# Nanobody mutations against a Catonella GNAT family acetyltransferase

The target is a GNAT family acetyltransferase from Catonella: MVNIKDVLSFNYYTYKQPFTGSDKGKRYRIARFEKEIPGEEGTESSKELVFQATLWKDYLSYENTPKEKMLIKEFEFSPEGLKEVVDWINETVVE

The starting nanobody, numbered sequentially along its chain, is: QVQLQESGGGLVQAGGSLRLSCAASGNIRGFLIFGWYRQAPGKEREFVAAIYSRDSTNYADSVKGRFTISRDNAKNTVYLQMNSLKPEDTAVYYCASDDREYWGQGTQVTVSS

The two are predicted to dock like this:
Amino acid sequence: MVNIKDVLSFNYYTYKQPFTGSDKGKRYRIARFEKEIPGEEGTESSKELVFQATLWKDYLSYENTPKEKMLIKEFEFSPEGLKEVVDWINETVVE
Amino acid sequence: QVQLQESGGGLVQAGGSLRLSCAASGNIRGFLIFGWYRQAPGKEREFVAAIYSRDSTNYADSVKGRFTISRDNAKNTVYLQMNSLKPEDTAVYYCASDDREYWGQGTQVTVSS
């Protein structure tokens, strides 16, 4: 079971560094991500900051795991969002 | 090329209220998370409050229940409502982006007893 203290503080992620960990046969990656939001006609696209959380079976590294074997979910980029990431990692089964 | 400008500081009696504003301008492409920091003379800069993209907030323990952060996305402005002010709140208040790449010049808040 992953604890909020196991994934480093919210402040760590504001420095744009990802974190990768593992728990009970699951591997996960947590990263700050700038999500593009398409603009309407006459406006440029905008960005929303999110946590991009990635979860996969503990077999290969992030770089070596095919993307179709990964589960990806977005959460608010905030201390509350980081807690939700941890809950999602704990609740989610990977094959 | 983002500029942050604080305003709303001043002198207030203990127990009083002030509202600070942080206006963002320049090449803003979407939401930048903004936080408030403060620095008293001879002390290190400390975190005060932040507001995030889905309106969740975070406060330093010393200001919880007294300070409220909010924003107006149409104006690209973040506010800090400061109630029940104490002399210990005397400091220069700065707003900053979440990665602390952009800072305002600061606004002085002085709370007299």
């Amino acid at each position: 079971m992953v604890n909020i203290k196991d994934v480093l503080s919210f402040n760590y992620y504001t420095y744009k560094q990802p974190f990768t960990g593992s728990d009970k046969g699951k591997r996960y990656r947590i990263a700050r991500f700038e999500k593009e939001i398409p603009g309407e006609e006459g406006t440029e696209s905008s960005k929303e900051l999110v946590f991009q959380a990635t979860l996969w079976k503990d077999y290969l590294s992030y770089e070596n795991t095919p993307k179709e074997k990964m589960l990806i979910k977005e959460f608010e980029f905030s201390p509350e969002g980081l807690k939700e990431v941890v809950d999602w990692i704990n609740e989610t089964v990977v094959e | 090329q983002v500029q942050l400008q604080e305003s709303g500081g001043g002198l207030v009696q203990a127990g009083g209220s002030l509202r600070l504003s942080c206006a963002a301008s320049g090449n803003i492409r979407g939401f930048l998370i903004f936080g408030w920091y403060r620095q008293a003379p001879g002390k290190e800069r400390e975190f005060v409050a932040a507001i995030y993209s889905r309106d969740s907030t975070n406060y330093a323990d010393s200001v919880k229940g007294r300070f409220t952060i909010s924003r107006d996305n149409a104006k690209n402005t973040v506010y800090l409502q400061m109630n029940s002010l104490k002399p210990e709140d005397t400091a220069v208040y700065y707003c900053a982006s979440d990665d602390r790449e952009y800072w305002g010049q600061g606004t002085q808040v002085t709370v007299s007893s």

All structures and mutation effects here are inferred from computational predictions, not measured.

## Step 1: Isoleucine in place of Phe31 and Arg100, tyrosine in place of Asp99

Binder Phe31 makes a backbone hydrogen bond with target Lys47, Asp99 forms a salt bridge with target Lys16, and Arg100 hydrogen-bonds to target Asn11, Thr14 and Tyr15. The predicted effect of replacing them is negative. No reliable pose emerges, possibly because the uncharged replacements cannot reproduce these CDR3 contacts.

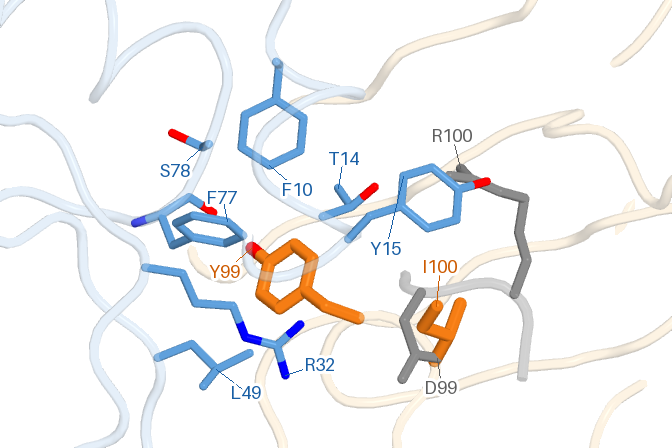
Tyrosine in place of Asp99 and isoleucine in place of Arg100 (old side chains gray, new orange), with target Thr14, Tyr15 and Arg32 (blue). Throughout, dashed lines are the polar contacts of just the one model drawn; the description keeps to bonds found in a majority of the models.

## Step 2: Tyrosine in place of Arg29, aspartate in place of Ser53, glutamate in place of Asp99

Binder Arg29 pairs with the backbone of target Lys47, Ser53 grazes target Glu48 and Glu76, and Asp99 contacts target Lys16. Predicted affinity decreases, so the starting design remains the parent. The pose is uncertain, but the two target glutamates may repel Asp53.

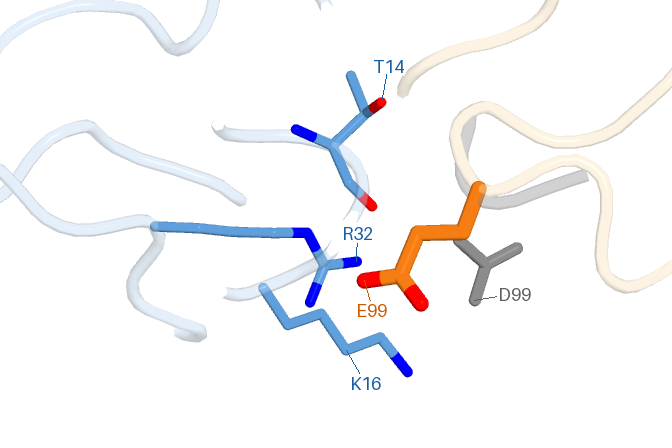
Glutamate in place of Asp99, on the parent's pose, with target Lys16 and Arg32.

## Step 3: Arginine in place of Gly30, leucine in place of Phe34

In CDR1, Gly30 brushes target Ser46 and Lys47, while Phe34 has no stable target contact. The pair is predicted to be helpful and is carried forward. Neither new residue steadily touches the target, although binder Asp99 gains a salt bridge to target Arg32 and Arg100 a hydrogen bond to the backbone of target Thr14. The benefit may be indirect, through loop shape.

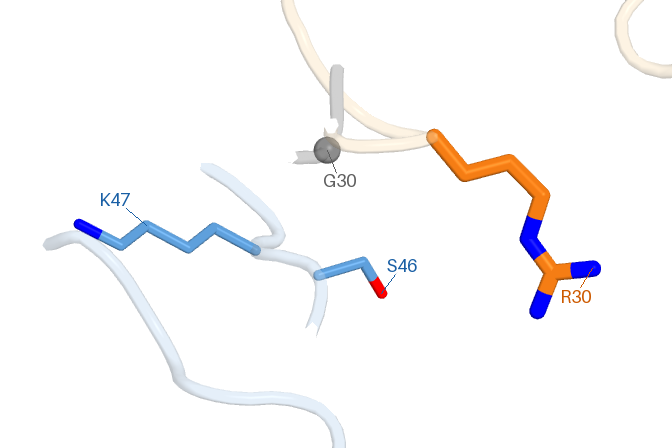
Arginine in place of Gly30, with target Ser46 and Lys47.

## Step 4: Methionine in place of Gly26, glutamine in place of Ser53

Binder Gly26 makes no lasting contact, and Ser53 lightly touches target Glu48, Leu49 and Glu76. The result is a predicted loss. Contacts at both positions are unchanged, but binder Tyr52 stops resting against target Glu76 and Ser56 loses its hydrogen bond to target Ser78. The longer glutamine may displace CDR2.

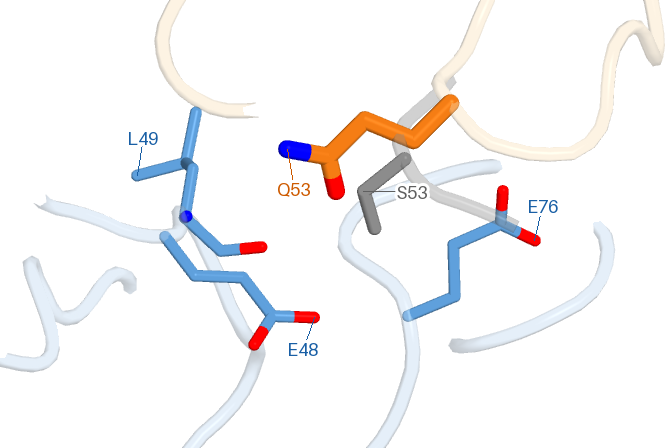
Glutamine in place of Ser53, with target Glu48, Leu49 and Glu76.

## Step 5: Arginine in place of Gly26, tyrosine in place of Asp98

Of these binder residues, only Asp98 engages the target, through a salt bridge to its Arg32. The mutations are predicted to be very damaging. The variant has no dependable pose, plausibly because tyrosine removes that charge pairing.

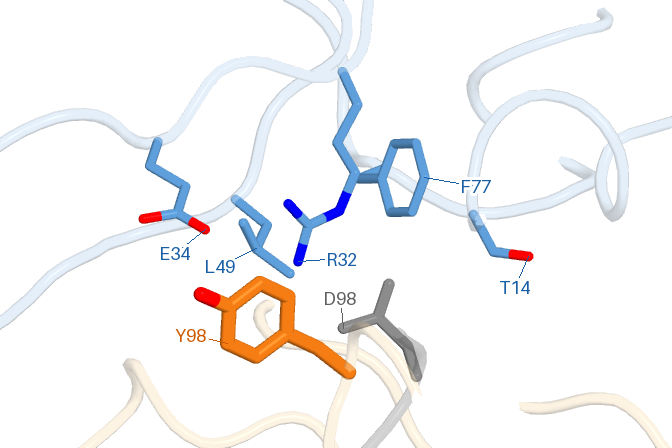
Tyrosine in place of Asp98, on the parent's pose, with target Arg32, Leu49 and Phe77.

## Step 6: Tryptophan in place of Tyr52, phenylalanine in place of Arg100

Binder Tyr52 lies against target Phe10, Glu76, Ser78 and Pro79, while Arg100 hydrogen-bonds to target Thr14 and leans on target Tyr15. Predicted affinity decreases sharply, and the binder cannot be placed reliably. Tryptophan may be too bulky, and the phenylalanine ring lacks arginine's hydrogen-bond donors.

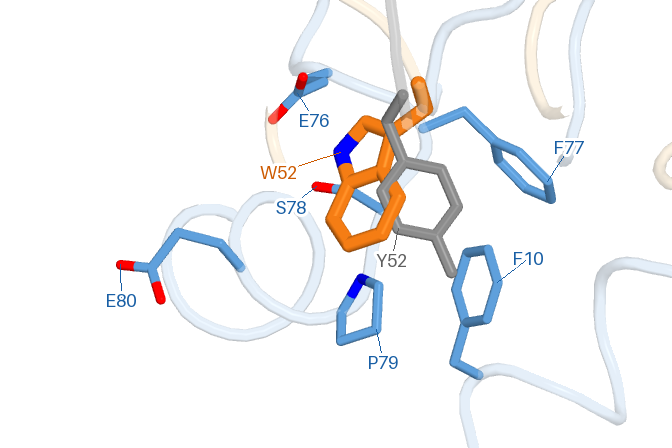
Tryptophan in place of Tyr52, on the parent's pose, with target Phe10, Ser78 and Pro79.

## Step 7: Threonine in place of Ile33, alanine in place of Tyr52, histidine in place of Arg54

Binder Ile33 touches target Leu49, Tyr52 covers the patch around target Pro79, and Arg54 forms a salt bridge with target Glu48. A large predicted loss follows. The pose is unresolved, though less hydrophobic packing and a weaker charge pair are likely causes.

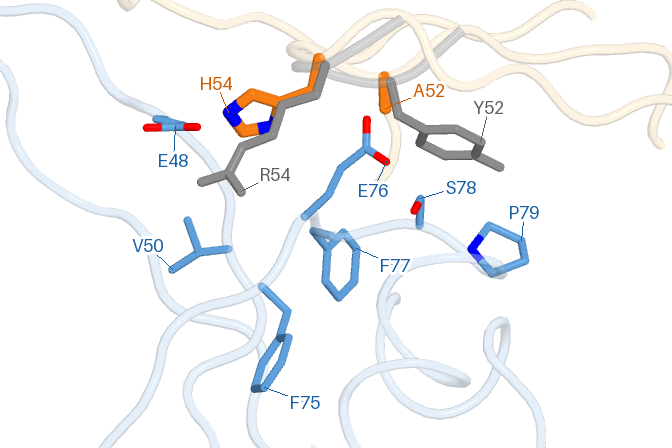
Alanine in place of Tyr52 and histidine in place of Arg54, on the parent's pose, with target Glu48 and Pro79.

## Step 8: Aspartate in place of Asn27 and Ser53, histidine in place of Arg54

Binder Asn27 has no steady partner, whereas Ser53 skims target Glu48 and Glu76 and Arg54 engages both. The predicted effect is strongly negative. No clear pose results, perhaps because CDR2 becomes more negative opposite two acidic strand residues.

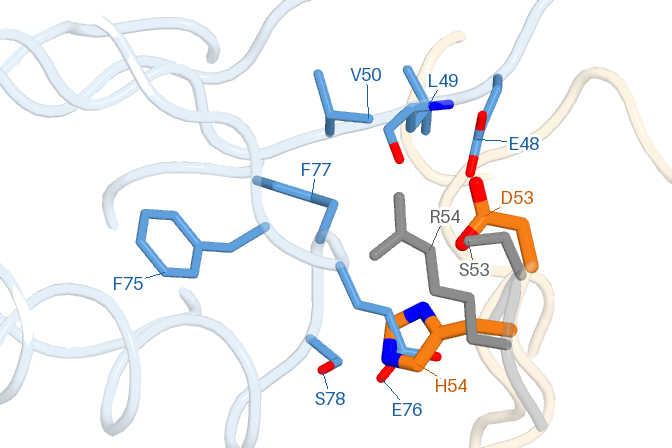
Aspartate in place of Ser53 and histidine in place of Arg54, on the parent's pose, with target Glu48 and Glu76.

## Step 9: Tyrosine in place of Arg29, glycine in place of Asp55, glutamate in place of Asp98

In the parent, Arg29 rests on target Ser46, Asp55 grazes target Glu76, and Asp98 pairs with target Arg32. Predicted affinity increases greatly, and this variant becomes the parent.

Tyr29 hydrogen-bonds to target Arg32 and Glu34 and lies across target Glu34, Lys47 and Leu49. Glu98 keeps the salt bridge while reaching target Leu49 and Phe77. Backbone hydrogen bonds form from binder Ile28 and Arg30 to target Lys47, and from binder Ser53 and Gly55 to target Glu76, although both contacts gained in step 3 disappear.

Added packing and the removal of an acid beside target Glu76 may both contribute. No mutation can be credited alone, and Tyr29 also features in the predicted loss of step 2.

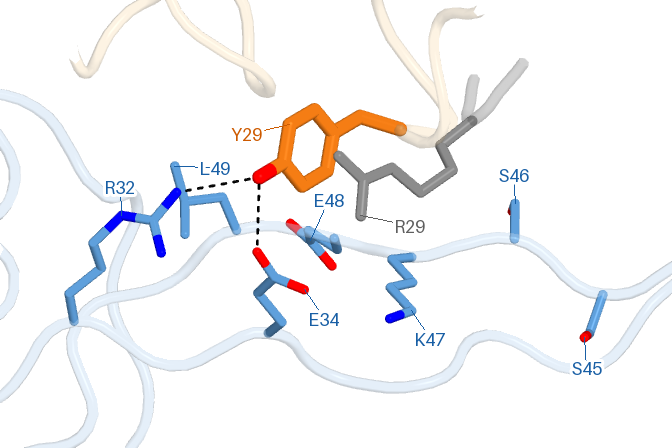
Tyrosine in place of Arg29, with target Arg32, Glu34, Lys47 and Leu49.

## Step 10: Glutamine in place of Tyr29, glycine in place of Arg54, arginine in place of Glu98

Binder Tyr29 and Glu98 both engage target Arg32, and Arg54 pairs with target Glu48. The combination is predicted to be very harmful, with no trustworthy pose. Both salt bridges are presumably lost, and Arg98 may repel target Arg32.

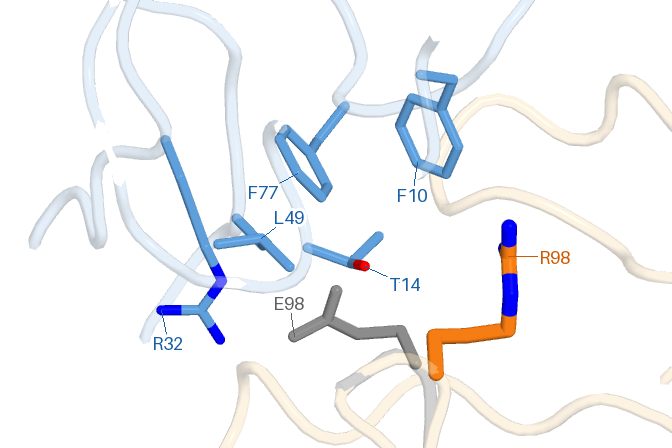
Arginine in place of Glu98, on the parent's pose, with target Arg32, Leu49 and Phe77.

## Step 11: Lysine in place of Arg30, phenylalanine in place of Arg54

Binder Arg30 bonds through its backbone to target Lys47, and Arg54 contacts target Glu48 and Glu76. The predicted effect is negative. Both positions keep their backbone bonds, and Phe54 settles against target Glu48, Val50, Phe75 and Glu76. This packing apparently cannot offset losing the Glu48 salt bridge, binder Ser53's bond to target Glu76 and binder Glu98's contact with target Phe77, even though Ser53 now bonds to the backbone of target Leu49.

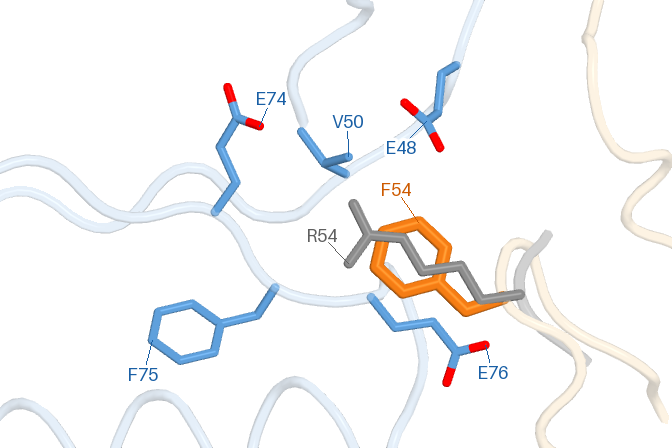
Phenylalanine in place of Arg54, with target Glu48, Val50, Phe75 and Glu76.

## Step 12: Leucine in place of Tyr52, aspartate in place of Ser53, asparagine in place of Arg54

All three CDR2 residues contact target Glu76, and Arg54 also pairs with target Glu48. Replacing them brings a large predicted loss. The placement is uncertain, but losing the ring and reversing the local charge probably suits this acidic surface poorly.

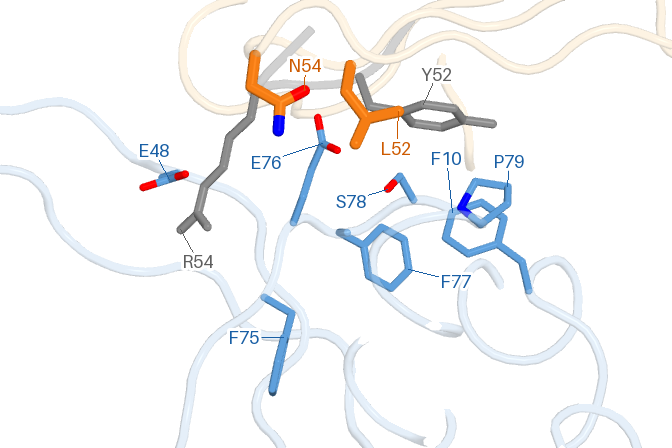
Leucine in place of Tyr52 and asparagine in place of Arg54, on the parent's pose, with target Phe10, Glu48 and Glu76.

## Step 13: Glutamine in place of Tyr29 and Arg30, methionine in place of Arg100

Binder Tyr29 and Arg30 lie along target Lys47, while Arg100 hydrogen-bonds to the target helix at Asn11, Thr14 and Tyr15. Predicted affinity decreases steeply. No convincing pose remains, perhaps because CDR1 and CDR3 lose contacts together.

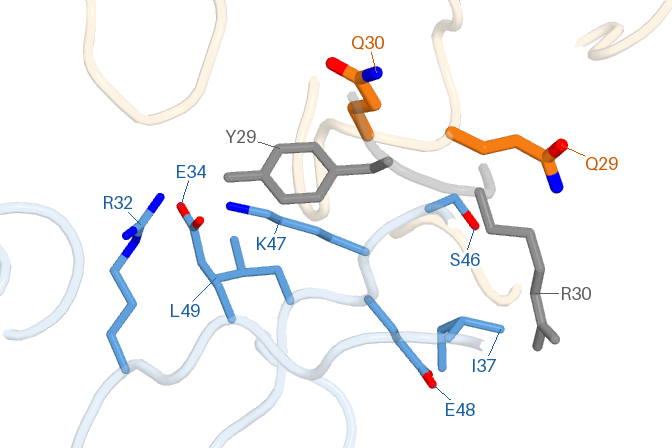
Glutamine in place of Tyr29 and Arg30, on the parent's pose, with target Arg32, Glu34 and Lys47.

## Step 14: Tryptophan in place of Ile28, serine in place of Tyr52, lysine in place of Ser53

Binder Ile28 and Ser53 make backbone bonds to target Lys47 and Glu76, respectively, and Tyr52 covers target Phe10 and Pro79. The set is predicted to be highly damaging and leaves the pose undetermined. Serine probably cannot fill the ring's space, and the two larger residues may crowd the backbone bonds.

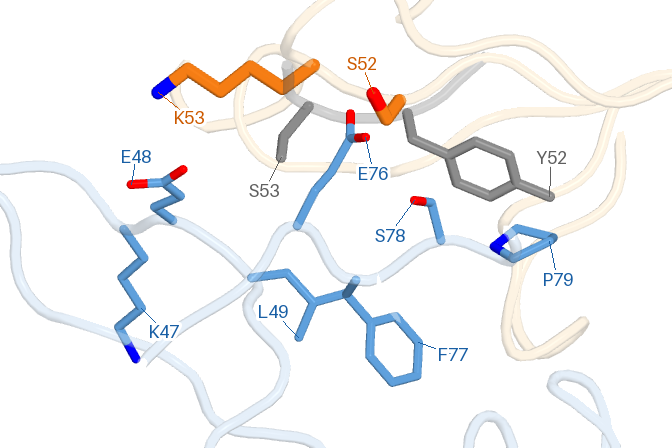
Serine in place of Tyr52 and lysine in place of Ser53, on the parent's pose, with target Glu48, Glu76 and Pro79.

## Step 15: Histidine in place of Tyr29, tyrosine in place of Arg30, glutamine in place of Glu98

Binder Tyr29 bonds to target Arg32 and Glu34, Arg30 to target Lys47, and Glu98 to target Arg32. The predicted loss is large, and no reliable pose is found. Histidine may fall short of tyrosine's partners, and neutral glutamine cannot form a salt bridge.

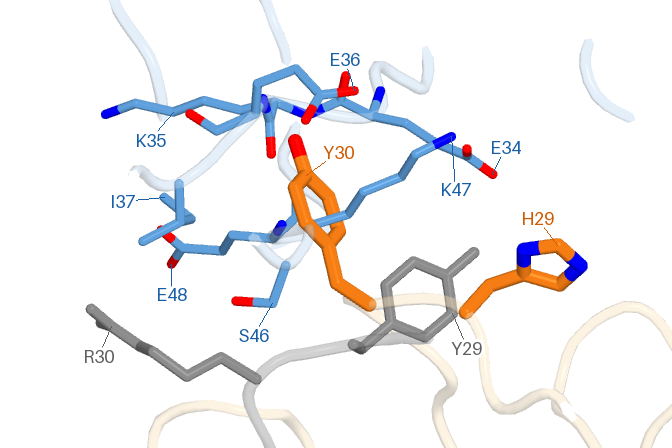
Histidine in place of Tyr29 and tyrosine in place of Arg30, on the parent's pose, with target Glu34, Ile37 and Lys47.

## Step 16: Glutamine in place of Arg54, methionine in place of Glu98, leucine in place of Arg100

Binder Arg54 and Glu98 form salt bridges with target Glu48 and Arg32, respectively, and Arg100 bonds to the target helix. Neutralizing all three is predicted to be very harmful. The new contacts are uncertain, but the missing charge pairs and hydrogen bonds are a likely explanation.

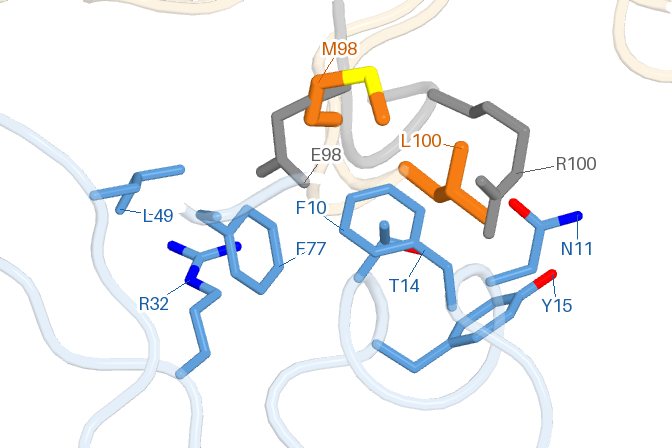
Methionine in place of Glu98 and leucine in place of Arg100, with target Asn11, Tyr15 and Arg32.

## The resulting design and what the predictions favor

The best design comes from step 9 and differs from the start at Tyr29, Arg30, Leu34, Gly55 and Glu98. Its predicted gain is large, and its modelled interface is moderately confident.

Its sequence is: QVQLQESGGGLVQAGGSLRLSCAASGNIYRFLILGWYRQAPGKEREFVAAIYSRGSTNYADSVKGRFTISRDNAKNTVYLQMNSLKPEDTAVYYCASEDREYWGQGTQVTVSS

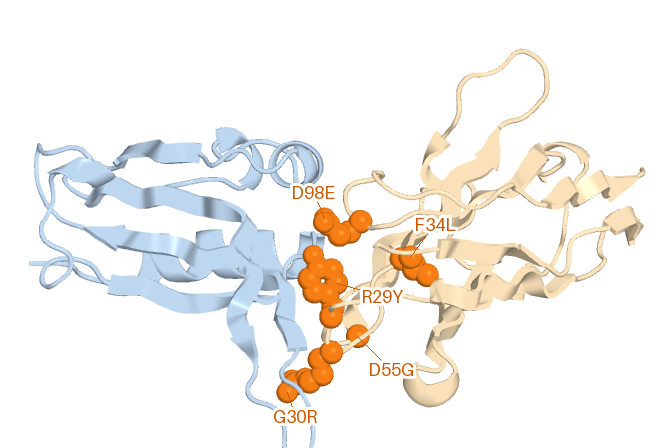
The final complex, with the target pale blue, the binder pale orange and mutated side chains as orange spheres.

The predictions favor a binder that matches the target's local charges: an acid at 98, glutamate in the best design, facing target Arg32; Arg54 facing target Glu48; and Asp99 facing target Lys16. They also favor Arg100 for hydrogen bonds to the target helix, Tyr29 for packing and bonding around target Glu34, and Tyr52 against target Phe10 and Pro79. Small residues at binder positions 53 and 55 appear to suit backbone bonding to target Glu76, while the CDR1 backbone pairs with target Lys47.

The predictions disfavor replacing Tyr52 or Arg54, large or charged residues at 53, neutral or positive residues at 98, and hydrophobic residues at 100. Because every step combines mutations, each single-position preference remains an inference.